Mutations in a minibinder against a bacterial PIN domain-containing protein

A tryptophan, its broad indole ring projecting from a helix, marked the binding site on the target, a bacterial PIN domain-containing protein. Around it lay other nonpolar side chains and several acidic ones. The binder was a helical miniprotein of 91 residues. All structures and binding outcomes described here were computed, not measured.

Target sequence: MRLLLDTHAIYWYVEGSPHLSETARSLIQDAANEILISPASCWEVAVKVSIGEMILDRPHEDSLGLMHDDHGFRILPIETAHTAFLGRMPFVPGHKDPFDRLLSAQSLVERAPMVSADAALDAHGVTRIW

Starting binder sequence: HQEERRRDAREIRRAVRELLRLVDPDDAEDLQFDAFILVQKVLNNRLDDEETDEIAREAARKLKEQGYSEEVIEVFVQLFLAFVRFMRRLQ

Folding the sequences together gives this model.
């Protein structure tokens, strides 16, 4: 199964955090699943680490490259189909975050359920697993 | 080159903090998203340094038309270029 991780799921998995659900951990660790991460999440990690809102074991860590090399995650590039879908997505009051909207667009276009604890993403119509 | 990656990360940090100081949080988030989209355009089309600089100049012109100050525009361009370098090293 192709699964798209949101930013917190990536972070909690890499850090071994108990905030990651057992369902999410089992799905990510199952070799039958293709685990996708977005450049949007890597941007968010880089920014949050840079401003002190997120702490990684290695402060200068290259999160995309290390996640791909160390965990076998596959990068899902931002393609024209994703941004075209994003442009057609309705704006939902209270759910304006452009990065959340983009991740949701990628999940819907790729038919990749999102591994995320954030129920607010349900407003965008994604299949969410936690 | 981990030293160069650390420099680019510090430049990204500085630029984001300056945006948050210069504009409200919603505008700062929108500017970051705009920069992110332009970075993906550069990477996906494998643009060279000259083409990347032209993208930066075009973005600066558009932001000026939208009424952003020269200080905000300079920080945006710094963020965009630093992130392009940072992401190229991931690939």
């Amino acid at each position: 199964m192709r699964l798209l991780l949101d930013t917190h799921a990536i972070y909690w998995y890499v850090e071994g955090s108990p905030h990651l659900s057992e369902t999410a951990r089992s799905l990510i660790q199952d070799a039958a699943n293709e685990i996708l991460i977005s450049p949007a999440s890597c941007w968010e990690v880089a920014v949050k680490v840079s401003i002190g809102e997120m702490i990684l074991d290695r402060p200068h860590e290259d999160s995309l490259g290390l996640m791909h090399d160390d965990h076998g995650f596959r990068i899902l590039p931002i393609e024209t189909a994703h941004t075209a879908f994003l442009g057609r997505m309705p704006f939902v009051p209270g759910h304006k975050d452009p990065f959340d909207r983009l991740l949701s667009a990628q999940s819907l276009v790729e038919r990749a359920p999102m591994v995320s604890a954030d129920a607010a993403l349900d407003a965008h119509g994604v299949t969410r697993i936690w | 080159h981990q030293e160069e990656r650390r420099r680019d990360a510090r430049e990204i940090r500085r630029a984001v903090r300056e945006l948050l100081r210069l504009v409200d949080p919603d505008d700062a988030e929108d500017l970051q998203f705009d920069a992110f989209i332009l970075v993906q355009k550069v990477l996906n089309n494998r643009l060279d340094d000259e083409e990347t600089d032209e993208i930066a100049r075009e973005a600066a012109r558009k932001l000026k038309e939208q009424g952003y100050s020269e200080e905000v525009i300079e920080v945006f361009v710094q963020l965009f270029l630093a992130f392009v370098r940072f992401m190229r090293r991931l690939q």

Every mutation was in the binder. Each variant was made from, and compared with, the best design so far, which at first was the starting binder.

(1) Arg5 to Lys with Phe36 to Asp lowered predicted affinity sharply. No reliable bound structure emerged. Arg5, on helix 1, had formed a salt bridge with target Asp62, while Phe36, on helix 2, had nestled among target Pro39, Ala40, Trp43, Ile78, Phe99 and Leu102. Lysine retained the positive charge, so the likelier cause was a carboxylate placed in that nonpolar pocket.

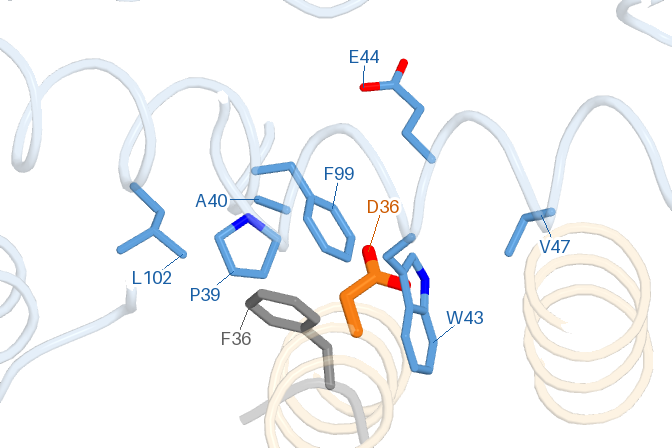
Phe36 to Asp, laid onto the earlier pose near target Trp43, Phe99 and Leu102, with the old side chain gray, the new one orange and target residues blue. These views use one predicted model apiece and draw its polar contacts as dashes; the text goes by what most predictions agree on, which may be fewer bonds.

(2) With Glu29 to Arg and Leu90 to Asn, predicted affinity rose. Glu29, on helix 2, had sat near the like charge of target Asp97. Arginine instead formed salt bridges with target Asp97 and Glu44 and lay against Pro98 and Phe99. Position 90, on helix 4, gave up only glancing contact, so turning repulsion into attraction probably explained the gain. Both mutations were carried forward.

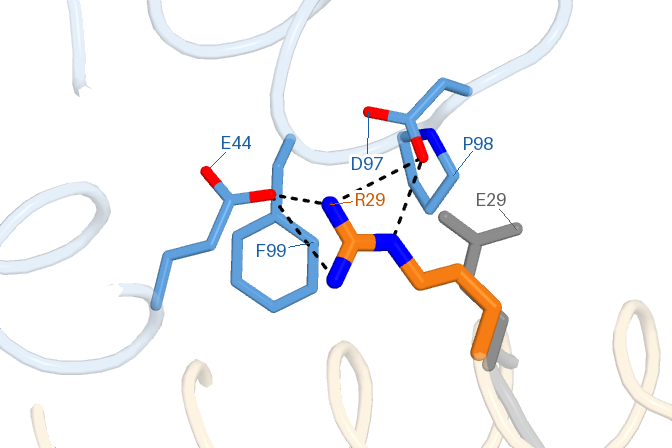
Glu29 to Arg beside target Glu44, Asp97, Pro98 and Phe99.

(3) Combining Arg6 to Leu, Phe33 to His and Leu79 to Phe caused a steep fall in predicted affinity. The complex could not be modelled with confidence. Arg6 had paired with target Glu61; Phe33, on helix 2, had covered target Leu86, Pro98, Phe99 and Leu102; and Leu79, on helix 4, had rested on target Trp43. The lost charge, the polar histidine or the added bulk could each have contributed.

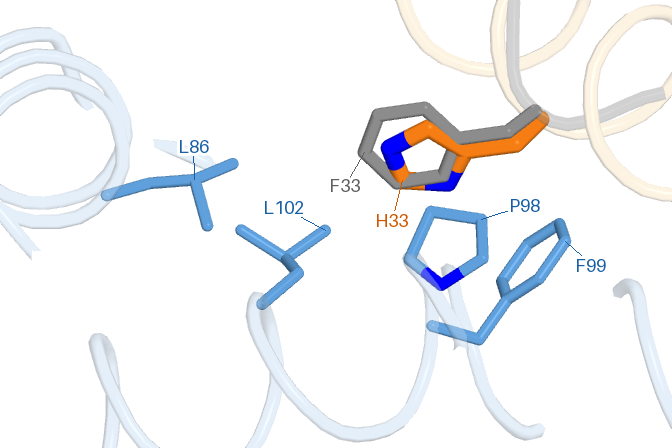
Phe33 to His, laid onto the earlier pose near target Leu86, Pro98, Phe99 and Leu102.

(4) Phe33 to Tyr and Ala35 to Gly reduced predicted affinity. Tyrosine still met target Pro98, Phe99 and Leu102 but no longer Leu86, while position 35 only grazed target Trp43 before and after. The hydroxyl may have suited the nonpolar patch poorly, or glycine may have loosened helix 2. A new contact between binder Asn90 and target Leu64 did not compensate.

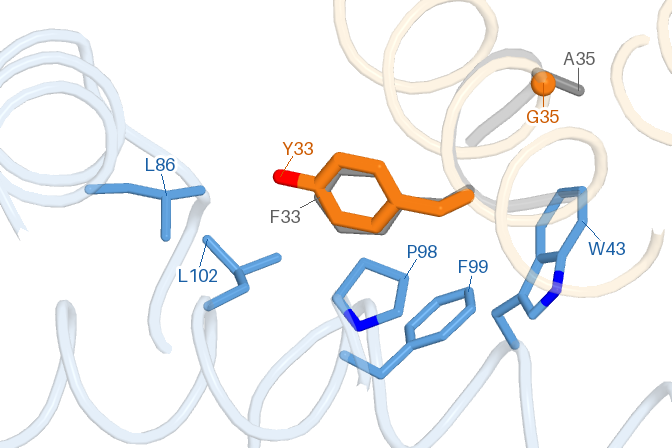
Phe33 to Tyr and Ala35 to Gly near target Trp43, Leu86, Pro98, Phe99 and Leu102.

(5) Phe86 to Leu, on its own, raised predicted affinity. Both side chains leaned on target Leu64 from helix 4, and binder Ala35 now settled against target Trp43. The smaller residue perhaps let the binder seat more closely, though the contacts offered little explanation. The mutation was retained.

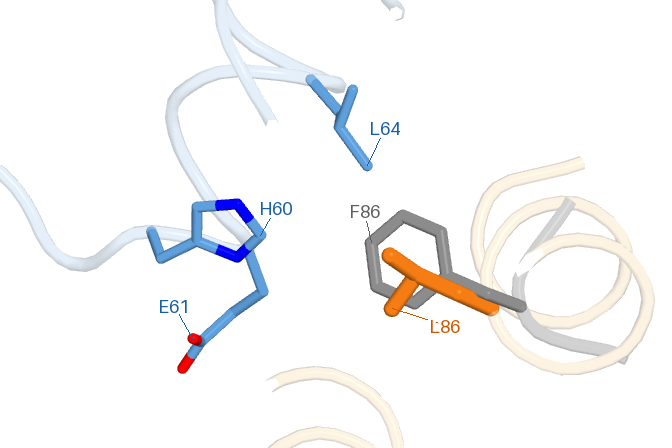
Phe86 to Leu near target His60, Glu61 and Leu64.

(6) After Arg17 to Asn, Phe33 to Ile and Phe36 to Asn, predicted affinity dropped far. No dependable binding arrangement was found. Arg17 had merely brushed target Ile51, whereas the phenylalanines had covered the nonpolar surface around target Phe99 and Leu102. Removing both rings, one in favor of a polar amide, was the probable cause.

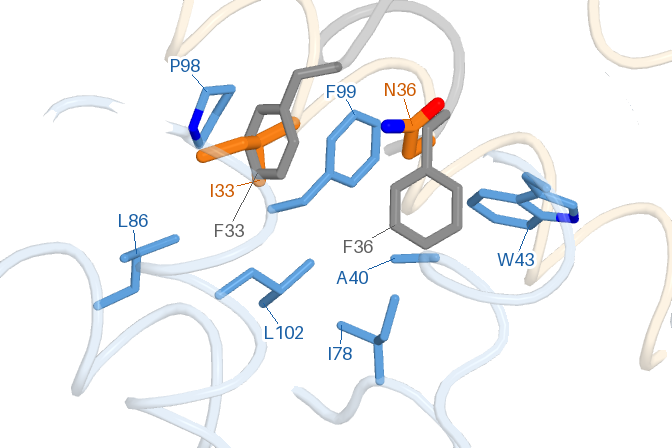
Phe36 to Asn and Phe33 to Ile near target Trp43, Ile78, Phe99 and Leu102.

(7) Arg29 to Lys, Phe36 to Leu and Asn44 to Val together brought a large fall in predicted affinity. Lysine preserved the salt bridges with target Glu44 and Asp97. Leucine, however, reached only target Ala40, Trp43 and Phe99, losing Pro39, Ile78 and Leu102, and valine could not reproduce the hydrogen bond from binder Asn44 to the backbone of target Ile78. The underfilled pocket, the missing bond or both were probably responsible.

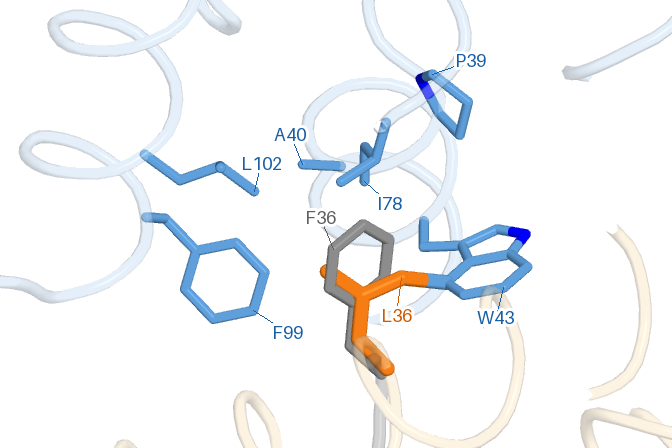
Phe36 to Leu among target Pro39, Ala40, Trp43, Ile78, Phe99 and Leu102.

(8) Phe33 to Leu with Leu79 to Thr left predicted affinity much lower. Leu33 kept target Pro98 and Phe99 but fell short of target Leu86 and Leu102. Thr79 made no lasting contact in place of the packing on target Trp43, and binder Leu86 parted from target Leu64. The smaller side chains apparently covered too little nonpolar surface.

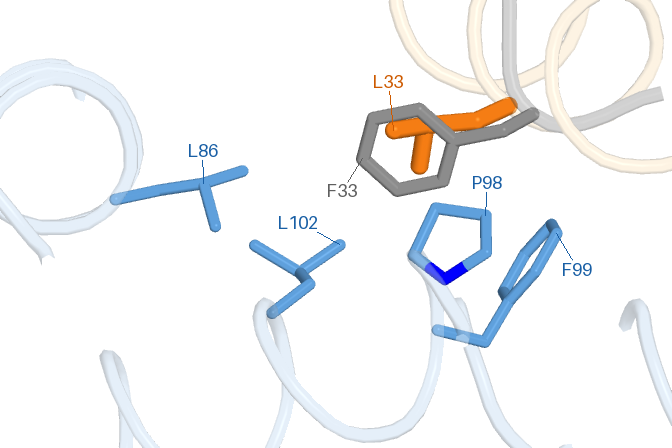
Phe33 to Leu beside target Leu86, Pro98, Phe99 and Leu102.

(9) On changing Phe33 to Ile and Ala35 to Leu, predicted affinity fell steeply. The binder's placement became uncertain. Branched isoleucine may have been unable to span the patch from target Leu86 to Leu102 as the flat ring had, and leucine may have crowded target Trp43 where alanine had fitted.

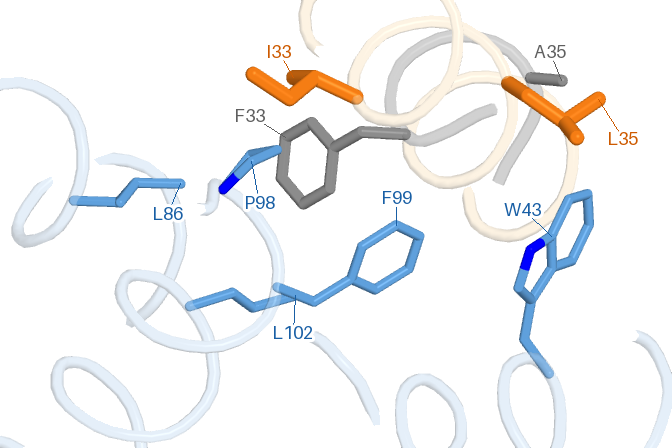
Phe33 to Ile and Ala35 to Leu, laid onto the earlier pose near target Trp43, Phe99 and Leu102.

(10) Val16 to Ile and Phe33 to Ile cut predicted affinity heavily. Again there was no trustworthy model of the complex. Val16, on helix 1, had rested on target Val47 and Ile51, and isoleucine was a modest enlargement. Suspicion therefore fell on Ile33, which had accompanied a large loss each time, although it was never tested alone.

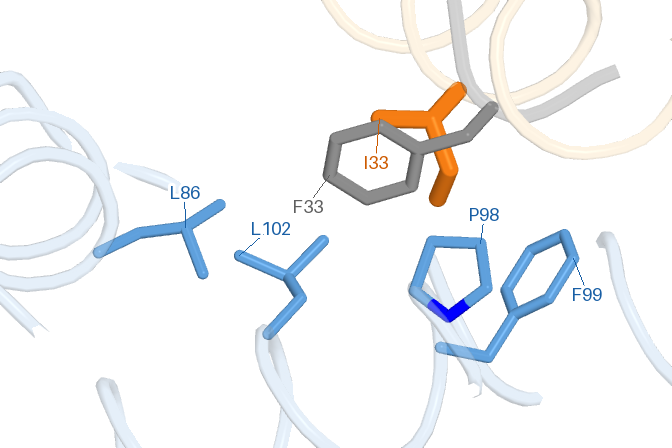
Phe33 to Ile near target Leu86, Pro98, Phe99 and Leu102.

(11) Asp30 to Phe with Met87 to Asn produced a rise in predicted affinity. Asp30, on helix 2, had only skimmed target Pro98, whereas phenylalanine packed against it, as aromatic rings often do with proline. Binder Arg29 also pressed against target Asp97. Position 87 remained marginal to target Leu64, and binder Leu86 lost its hold there. The new ring, or removal of an acid near the acidic target loop, plausibly helped. Both mutations were kept.

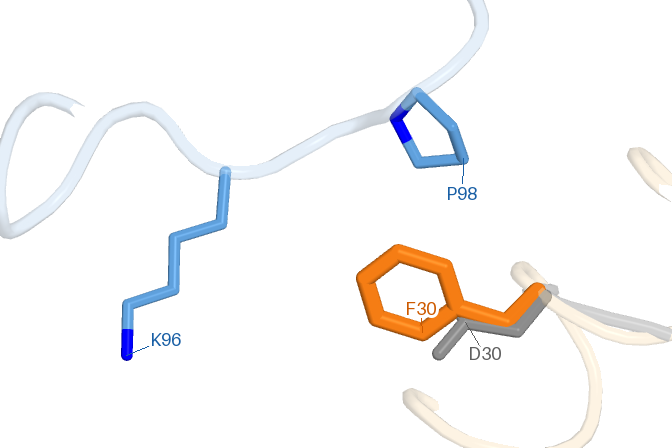
Asp30 to Phe beside target Lys96 and Pro98.

(12) Arg89 to Leu left predicted affinity essentially unchanged. Neither side chain engaged the target consistently from helix 4, which probably made the charge there unimportant. The mutation was not adopted.

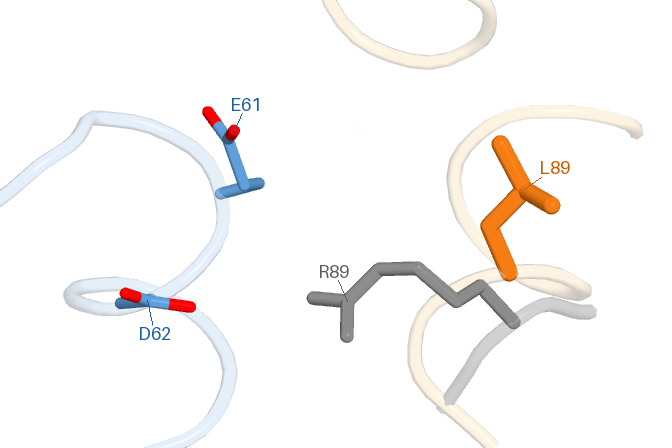
Arg89 to Leu near target Glu61 and Asp62.

(13) With Leu20 to Gln, Leu43 to Met and Gln78 to Met, predicted affinity increased. None of these binder positions had held a stable target contact, and afterward only Gln20 brushed target Ile51. Binder Arg17, also on helix 1, now lay against that isoleucine. The contacts did little to explain the gain, which may have come from adjustments within the binder. All three mutations were carried forward.

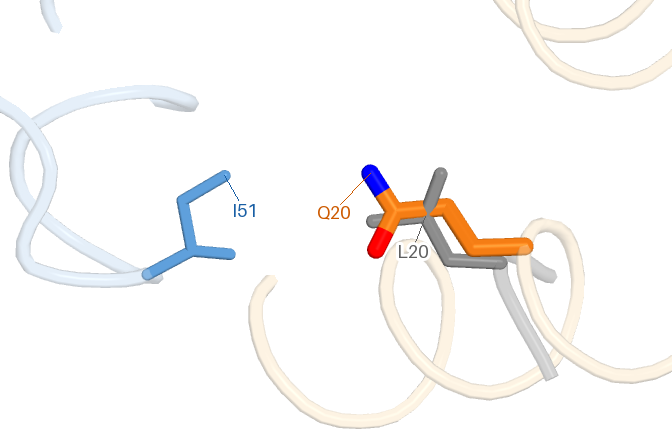
Leu20 to Gln near target Ile51.

(14) Arg29 to Gln, Phe36 to Tyr and Leu79 to Arg sent predicted affinity far down. The modelling settled on no convincing complex. Neutral glutamine could not form salt bridges with target Glu44 and Asp97, tyrosine added a hydroxyl at the nonpolar pocket, and arginine replaced the leucine on target Trp43 with a charged group. Their shares of the loss could not be separated.

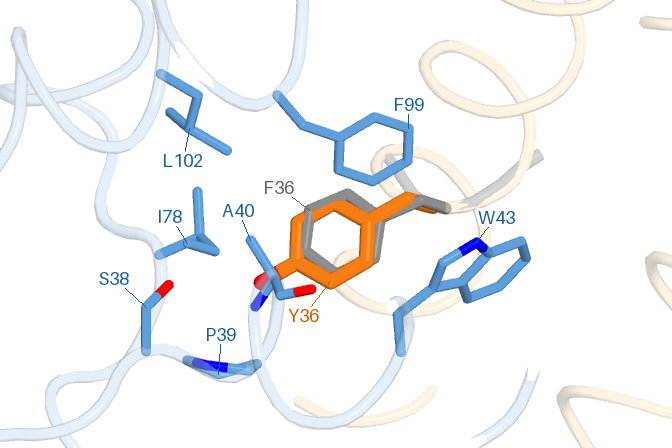
Phe36 to Tyr, laid onto the earlier pose near target Pro39, Trp43, Ile78, Phe99 and Leu102.

(15) For Arg29 to Ala with Phe83 to Val, the fall in predicted affinity was large. Alanine gave up the salt bridges and scarcely reached target Pro98 and Phe99. Valine, on helix 4, kept target Trp43 but lost Ala46 and Val47. Binder Arg13 and Val16 also left target Ile51, and binder Arg17 lost its hydrogen bond to that residue's backbone, suggesting that the disturbance spread to helix 1.

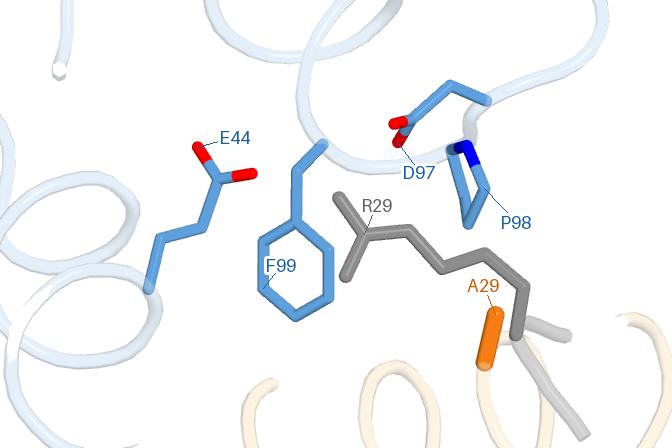
Arg29 to Ala beside target Glu44, Asp97, Pro98 and Phe99.

(16) Glu11 to Gln and Phe80 to Tyr made little difference to predicted affinity. Neither position, on helices 1 and 4 respectively, had a persistent target partner before or after. Binder Gln32 gained contact with target Phe99, while binder Arg29 lost target Pro98. Neither mutation was kept.

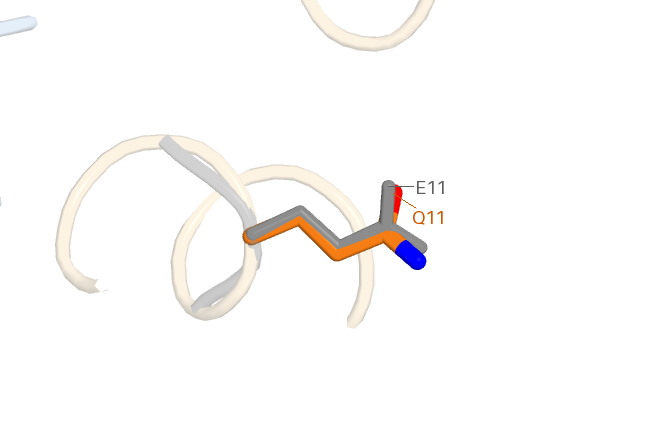
Glu11 to Gln, with no target residue close enough to be drawn.

(17) With Arg13 to Lys, predicted affinity held roughly level. Lysine lay along target Ser50 and Ile51 as arginine had, and binder Gln32 picked up target Phe99. This helix 1 contact seemed to rely on a long side chain more than on the guanidinium group. Arg13 stayed.

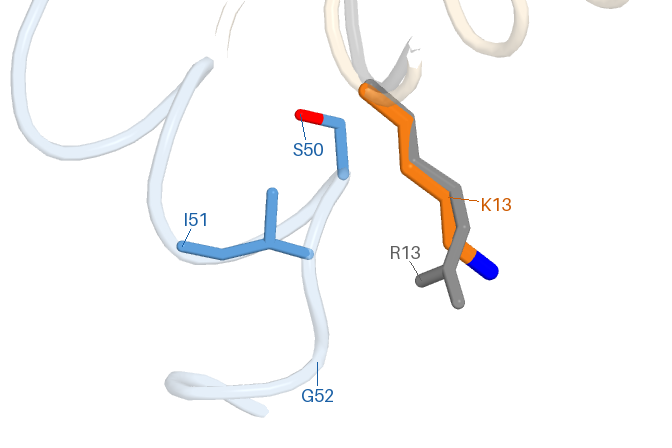
Arg13 to Lys beside target Ser50, Ile51 and Gly52.

(18) Arg89 to Leu, now in the updated binder, gave about the same predicted affinity. The position still lacked a lasting target contact, and a new one between binder Ala9 and target His60 brought no evident benefit. Arg89 was retained.

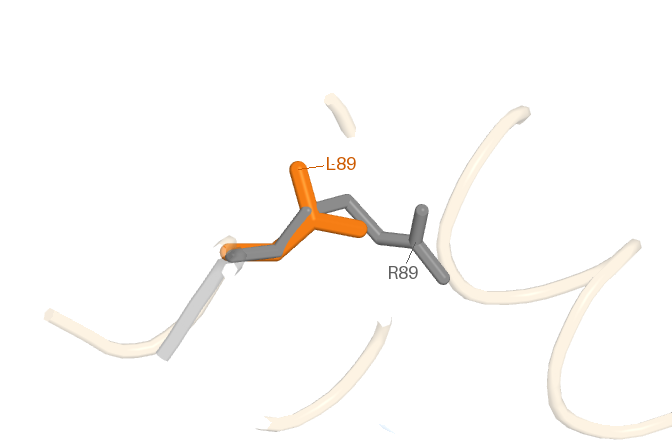
Arg89 to Leu, with no target residue within drawing distance.

(19) Arg13 to Gln with Leu79 to Asp lowered predicted affinity greatly. Glutamine lost target Ile51 and only grazed Ser50, aspartate made scant contact with target Trp43, and binder Arg29 lost its salt bridge to target Glu44. A short, charged side chain was probably a poor partner for the indole, though Gln13 may have contributed.

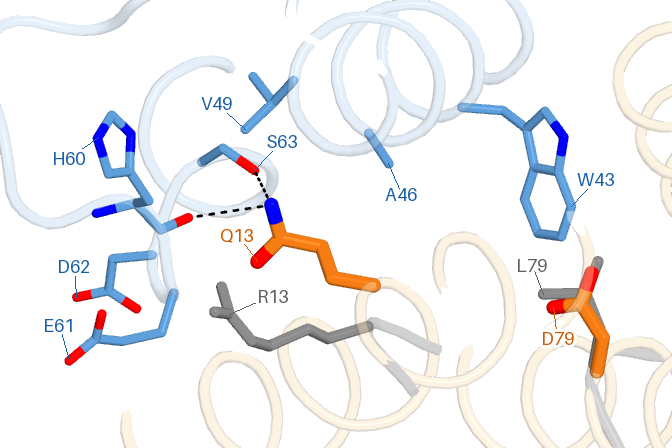
Arg13 to Gln and Leu79 to Asp near target Trp43, Ala46 and Val49, with the old binder laid onto the new pose.

Variant 13 was the best design overall, with a confidently modelled interface and a predicted affinity far above the starting binder's. It carried Leu20 to Gln, Glu29 to Arg, Asp30 to Phe, Leu43 to Met, Gln78 to Met, Phe86 to Leu, Met87 to Asn and Leu90 to Asn.

Final binder sequence: HQEERRRDAREIRRAVRELQRLVDPDDARFLQFDAFILVQKVMNNRLDDEETDEIAREAARKLKEQGYSEEVIEVFVMLFLAFVRLNRRNQ

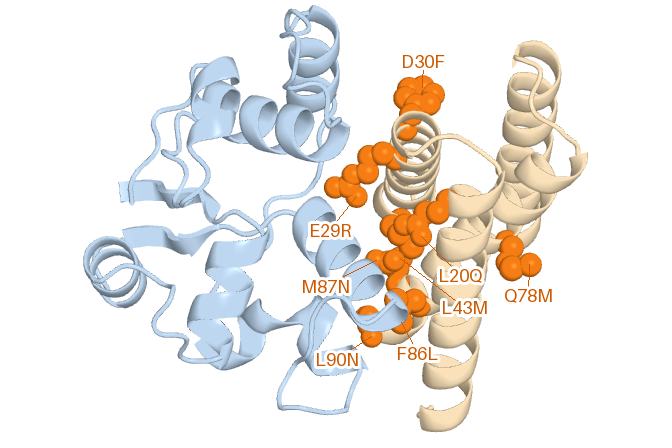
The whole final complex, with the target pale blue, the binder pale orange and side chains that differ from the start as orange spheres.

Against this target, the predictions favored phenylalanine at binder positions 33 and 36, covering the nonpolar surface from target Trp43 to Phe99 and Leu102. They favored a long, positive side chain at binder position 29, facing target Glu44 and Asp97, and nonpolar cover for target Trp43 from binder Ala35, Val39, Leu79 and Phe83. At the margins, binder Arg5 paired with target Asp62, binder Asn44 hydrogen-bonded to the backbone of target Ile78, and binder Val16 and a long residue at position 13 lay against target Ile51. Leucine was preferred to phenylalanine at binder position 86, and an aromatic at position 30 may have helped.

The changes to avoid, judging by the predictions, were smaller or more polar residues at binder positions 33 and 36, an acidic or neutral residue at 29, polar or charged residues at 79, and a smaller side chain at 83. These were tested only alongside other mutations, so the preference at each position remained an inference.